The target is precorrin methylase from Rhodobacterales, or possibly one domain of it.

Target sequence: MEGGLPCGAMECHAMIIAGFGYRKNVQFESLQDVYQSLCDHHRLALQDFFGVATHVDKAQNPALQSLSKHLNLSIIAVPQSEIDLQNTQSHSPLSLQHYNTGSLSEAAALAAAGENSYLLGHRMVSKDGLATCALAKGEK

Starting minibinder: QFVDRFYDSLSSAQRSRLRNYYRERGARALRFAYRLARFMFPGGSREESERAARRALERLARQ

Co-folded model of the target and the binder:
Amino acid sequence: MEGGLPCGAMECHAMIIAGFGYRKNVQFESLQDVYQSLCDHHRLALQDFFGVATHVDKAQNPALQSLSKHLNLSIIAVPQSEIDLQNTQSHSPLSLQHYNTGSLSEAAALAAAGENSYLLGHRMVSKDGLATCALAKGEK
Amino acid sequence: QFVDRFYDSLSSAQRSRLRNYYRERGARALRFAYRLARFMFPGGSREESERAARRALERLARQ
Repeated sequence: MEGGLPCGAMECHAMIIAGFGYRKNVQFESLQDVYQSLCDHHRLALQDFFGVATHVDKAQNPALQSLSKHLNLSIIAVPQSEIDLQNTQSHSPLSLQHYNTGSLSEAAALAAAGENSYLLGHRMVSKDGLATCALAKGEK
Repeated sequence: QFVDRFYDSLSSAQRSRLRNYYRERGARALRFAYRLARFMFPGGSREESERAARRALERLARQ
């Protein structure tokens, strides 16, 4: 039997999206820290991911651009209209105020992962508090 | 051409993931690629985005 894919063959075909929210002064290390924390928690590797996502107004941030190049994953810039459609687990007053969503990281991940997408666990915050990351994947 | 812009916008890693997804999930991969094309090129018509997604997947399947 081949094509044998030992690292969870059922899940090697999941198109996981890492959605990010962050303060203006976020650093590359903030983003890498929270991304890696989620990968460690869920036992994920880079090949499980399709892209990184955030609100279109944040997509040109230099730290996120650096992360995108480091991971070789293009940034998916999510328009506000798609952020508005998502149901999030977290309910942050700042995210509601600025992006009309309980969590920008969750909403961006859900939107980019496609129809009937769902979150993998809870979002995490970087150690320095500057970045959040949430993971989503599309319907089973 | 619009249809080529979508394919060209994907990194080599993304093309590999999408090819495998298409091989495994057929229609789900088409819906995913369609929505991605809509996000990346919102000025295109729905018909253009559908053609871009379908053509990209067909091109990947031949690789």

Every structure and outcome below is a computed view of the interface, not a laboratory measurement.

## Trial 1: N20L

The N20L variant is predicted to perform far worse than the starting design. Asn20, in the binder's second helix, only grazes target His13, yet with leucine the binder has no reliable placement. So slight a contact does not explain the loss.

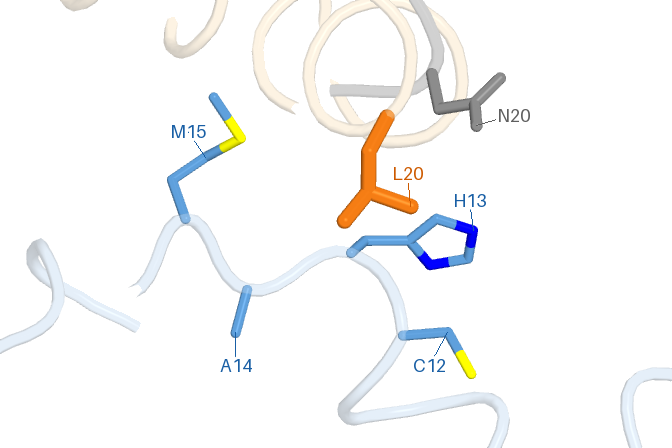
N20L overlaid on the earlier pose near target His13 and Met15, with the old side chain gray, the new one orange and target residues blue. Here and below, any dashes link polar atoms that lie close in one sampled model; a bond that most other predictions lack is treated as absent in the text.

## Trial 2: R17F

R17F yields a far worse predicted binder than the starting design. Arg17, in binder helix 2, hydrogen-bonds to the target backbone at Leu46, Gln47 and Phe49. Phenylalanine cannot donate these bonds, which probably explains why the variant finds no dependable pose.

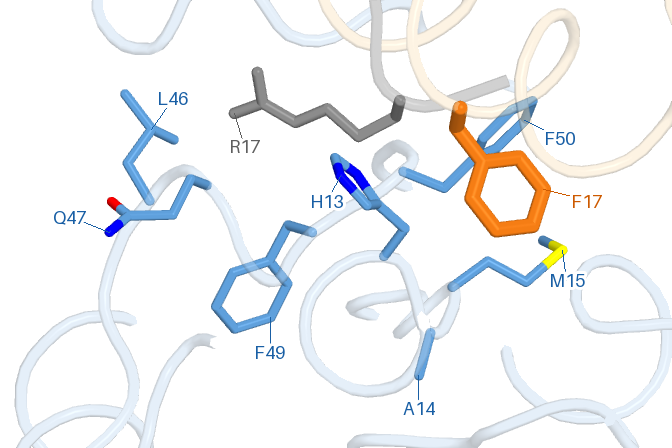
R17F with target Leu46, Gln47, Phe49 and Phe50.

## Trial 3: Y21V

The Y21V swap sharply decreases predicted affinity. Tyr21, in binder helix 2, rests against target Met15, and with valine the placement becomes uncertain. Valine may be too short to reach the methionine, and it also suits helices poorly.

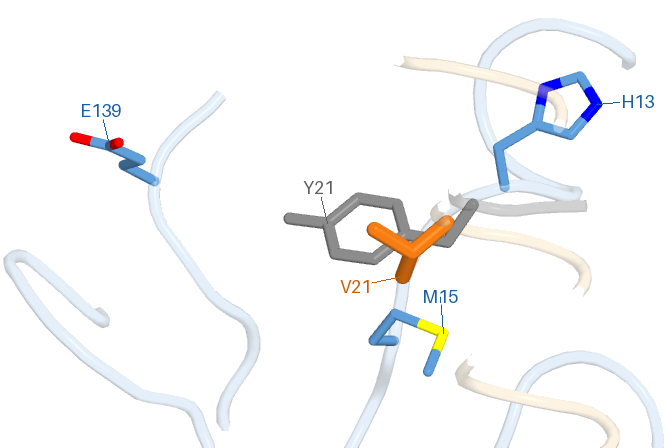
Y21V overlaid on the earlier pose near target His13, Met15 and Glu139.

## Trial 4: G26P

Against the starting design, G26P wins on predicted affinity and is carried forward. Neither residue at this position in binder helix 3 makes a lasting target contact. Nearby, binder Arg28 gains a hydrogen bond to the backbone of target Glu139 and stops leaning on Lys140. The benefit appears indirect, perhaps because proline stiffens the start of the helix.

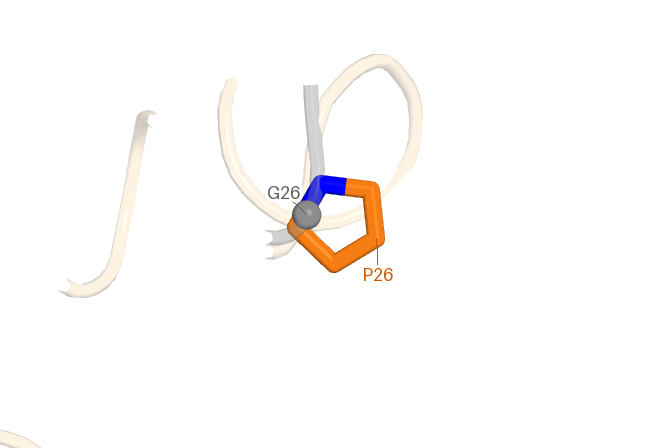
G26P, with no target residue close enough to draw.

## Trial 5: A13E, L36D, F39D

The predicted outcome for A13E, L36D and F39D together is a large loss against the best design so far. Binder Ala13, in helix 2, only brushes target Asn72. In helix 3, Leu36 contacts target Phe50 and Ile76, while Phe39 lies against Ile76, Pro79, Glu82, Ala111 and Ala112. The variant has no reliable pose. Aspartates plausibly suit this largely nonpolar surface poorly, but no single swap can be blamed.

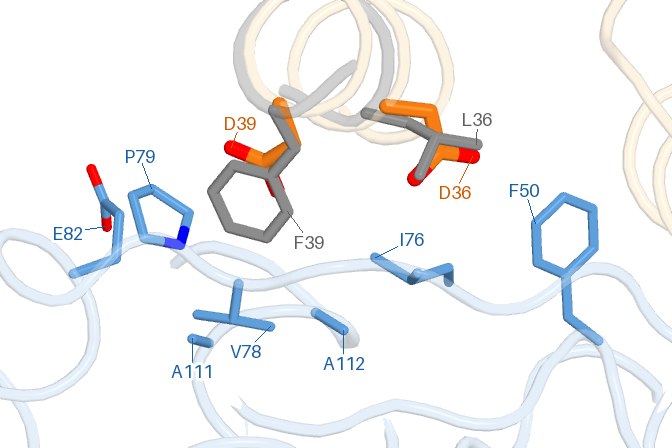
L36D and F39D overlaid on the earlier pose near target Phe50, Ile76 and Glu82.

## Trial 6: Q14M

With Q14M, predicted affinity worsens. Gln14, in binder helix 2, hydrogen-bonds to target Ser74 and the backbone of Phe50. Methionine touches both residues but forms neither bond, a likely cost in this setting. Binder Arg28 also loses its bond to the target Glu139 backbone.

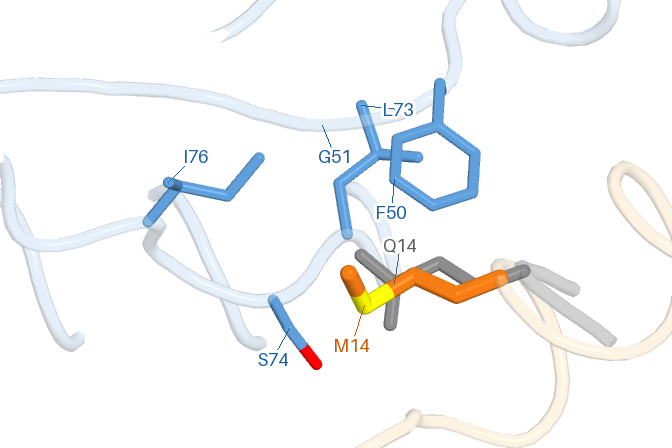
Q14M with target Phe50, Ser74 and Ile76.

## Trial 7: E24K, F32L, F39R

The variant with E24K, F32L and F39R is predicted to perform far worse than the best design so far. Beforehand, binder Glu24 in helix 2 touches target Glu11, Phe32 in helix 3 meets Met15, Phe50 and Ala113, and Phe39 covers the patch around Ile76. Afterward, no placement is convincing. Removing both aromatic rings may be responsible, though the swaps are not separated here.

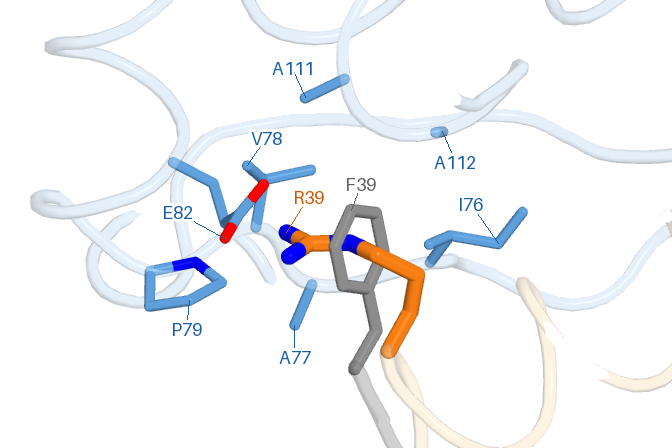
F39R with target Ile76, Pro79, Glu82 and Ala111.

## Trial 8: R35N

R35N gives a far better predicted binder and joins G26P in the best design so far. Arg35, in binder helix 3, forms a salt bridge with target Glu82, hydrogen-bonds to the Ala111 backbone and touches Gly114. Asparagine keeps the Ala111 and Gly114 contacts and adds a bond to the Ala112 backbone. Binder Arg38 takes over the salt bridge, and Leu36 reaches target Ala112. The short amide seems to fit this stretch of backbone better without leaving Glu82 unpaired.

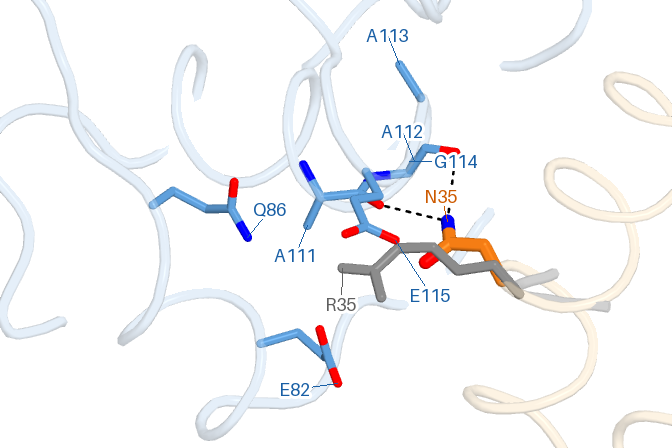
R35N with target Glu82, Ala111, Ala112 and Gly114.

## Trial 9: Q14M

In the binder now carrying R35N, Q14M greatly decreases predicted affinity. Methionine reaches target Ile76 but gives up glutamine's contact with Leu73 and its hydrogen bonds to Phe50 and Ser74. Binder Ser9 and Ser11 also lose their bonds to target Ser74 and Asn72, respectively. In this pose, the added nonpolar contact apparently cannot offset the lost polar network.

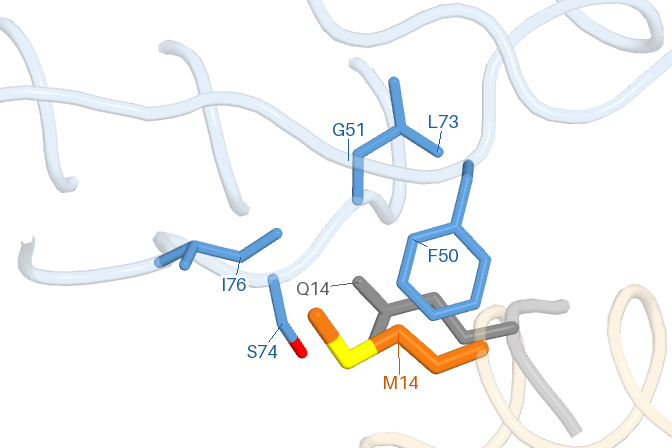
Q14M with target Phe50, Leu73, Ser74 and Ile76.

## Trial 10: G44Q

Against the best design so far, G44Q loses heavily on predicted affinity. Position 44 lies in a binder loop, where neither residue keeps contact with the target. Even so, binder Ser9 loses its bond to target Ser74, and Ser11 lets go of Asn72. The contacts do not reveal how the swap causes this.

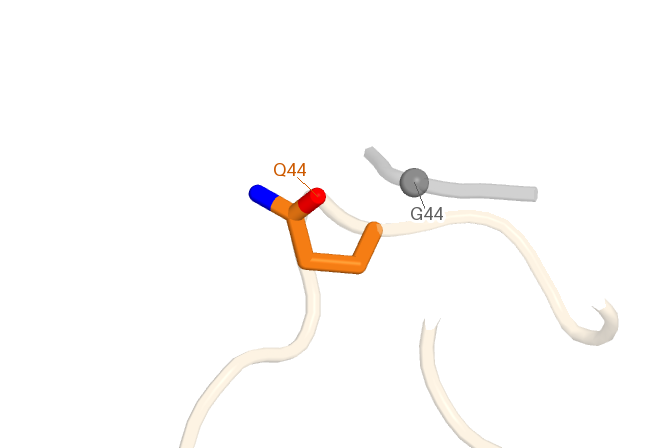
G44Q, with no target residue within drawing range.

## Trial 11: F32L

The predicted outcome for F32L is a large loss. Binder Phe32 spans target Met15 and Phe50, whereas leucine reaches only Phe50. Binder Arg17 also loses contact with target Phe50, and Arg28 loses its salt bridge with Glu139. The broad ring may help seat the neighboring side chains.

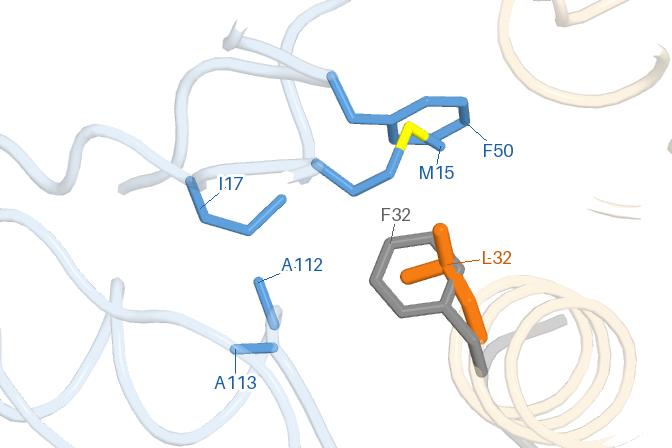
F32L with target Met15, Ile17 and Phe50.

## Trial 12: R31W

With R31W, predicted affinity worsens greatly. Arg31, in binder helix 3, forms a salt bridge with target Glu139, and the tryptophan variant has no trustworthy pose. A bulky, uncharged ring is probably a poor partner for this acidic site.

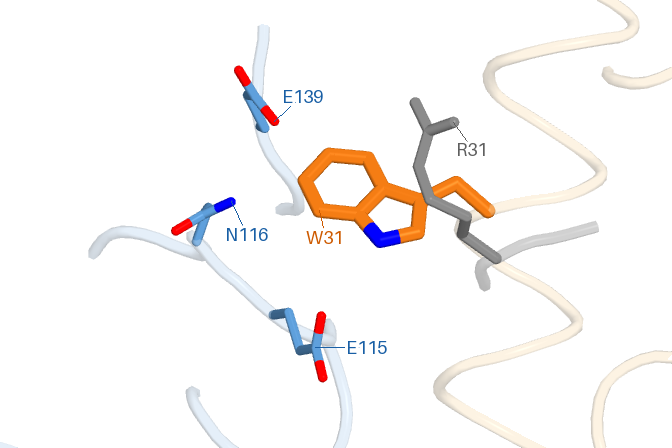
R31W with target Glu115, Asn116 and Glu139.

## Trial 13: E24I, F32W, R38K

The variant with E24I, F32W and R38K is predicted to perform far worse than the best design so far. Binder Glu24 touches target His13, Phe32 sits against Met15 and Phe50, and Arg38 in helix 3 pairs with Glu82. After the swaps, the placement is unresolved. Tryptophan might crowd its site, but its effect cannot be told apart from the others.

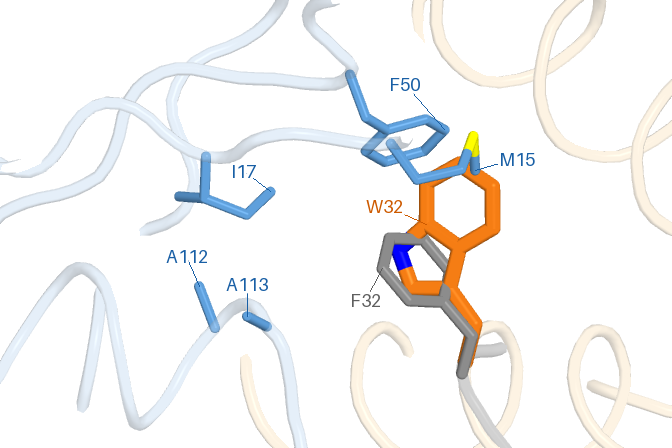
F32W overlaid on the earlier pose near target Met15, Ile17 and Phe50.

## Trial 14: F39K

F39K makes a far worse predicted binder. Lysine forms a salt bridge with target Glu82 and still touches Ala111, but abandons the ring's contacts with Ile76, Val78, Pro79 and Ala112. Binder Arg28 loses target Glu139, and Asn35 loses its bond to Ala111. Nonpolar coverage seems to matter more here than a charge pair, consistent with the earlier variants carrying aspartate or arginine.

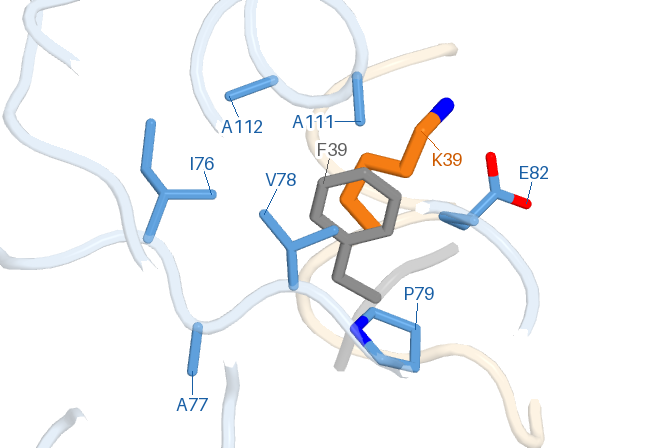
F39K with target Ile76, Val78, Pro79 and Glu82.

## Trial 15: Q14M, E24K, G44Q

Together, Q14M, E24K and G44Q increase predicted affinity, and all are carried forward. Binder Met14 trades glutamine's hydrogen bonds for nonpolar contact with target Phe50, Ser74 and Ile76. Lys24 drops the glutamate's contact with target His13, and Gln44 stays clear of the target.

The pose shifts. Binder Arg17 and Leu18 now meet target Met15, while Ser11 leaves Asn72 and bonds to Ser74, which Ser9 releases. Q14M and G44Q each do harm alone, and E24K is never tried alone, so the gain belongs to the combination, perhaps through the new seating of helix 2.

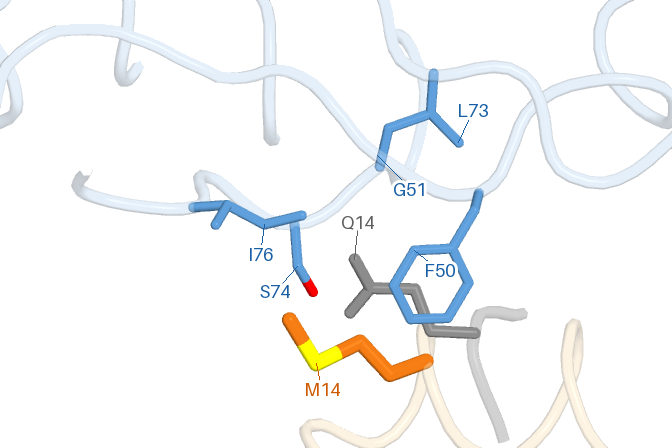
Q14M with target Phe50, Ser74 and Ile76.

## Trial 16: F32L

Against the new best design so far, F32L loses heavily on predicted affinity. Leucine this time retains phenylalanine's contacts with target Met15 and Phe50, but binder Leu18 loses Met15 and Tyr21 loses target Ala14. As in trial 11, the ring appears to support contacts beyond its own.

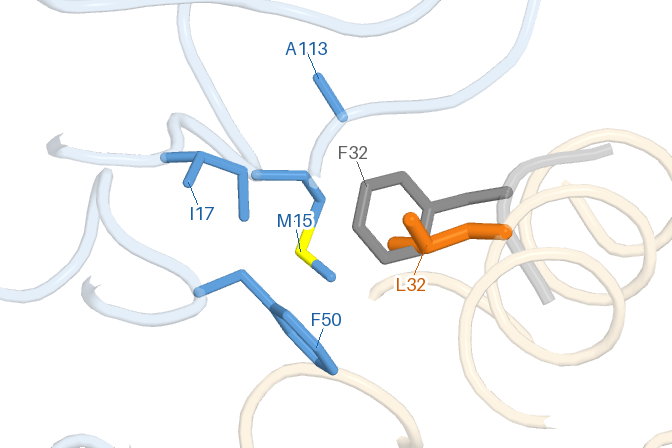
F32L with target Met15, Phe50 and Ala113.

## Best design and what the predictions favor

The best design overall comes from trial 15 and carries Q14M, E24K, G26P, R35N and G44Q. It is predicted to bind far better than the start, with a confidently modelled interface.

Final sequence: QFVDRFYDSLSSAMRSRLRNYYRKRPARALRFAYNLARFMFPGQSREESERAARRALERLARQ

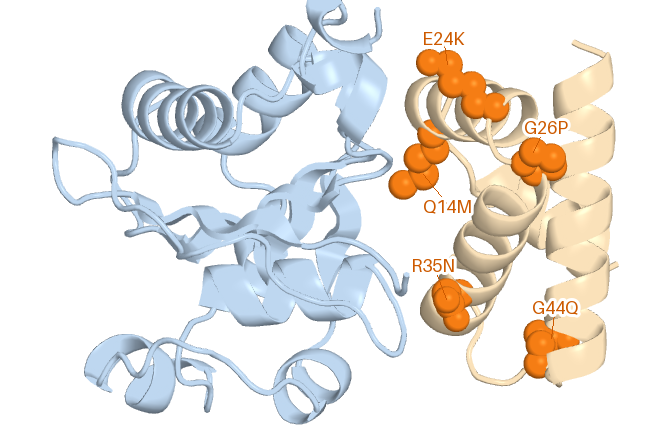
The final complex, with the target pale blue, the binder pale orange and side chains that differ from the start as orange spheres.

The predictions favor a nonpolar core over target Met15 and Phe50, supplied by binder Leu18, Tyr21, Phe32 and Leu36, with Phe39 covering the patch around target Ile76, Val78 and Pro79. Positions 21, 32 and 39 do best with their original aromatic rings.

Around this core, they favor arginine at binder position 17 to bond with the target backbone near Phe49, and at 31 beside target Glu139. Proline at 26 and asparagine at 35 each help, although neither is a steady contact in the final pose. Position 14 depends on context: glutamine is preferred in the earlier pose, and methionine succeeds only alongside Lys24 and Gln44.

The changes to avoid are smaller side chains at 21 or 32, charge at 39, aromatic replacements for Arg17 or Arg31, and leucine at 20.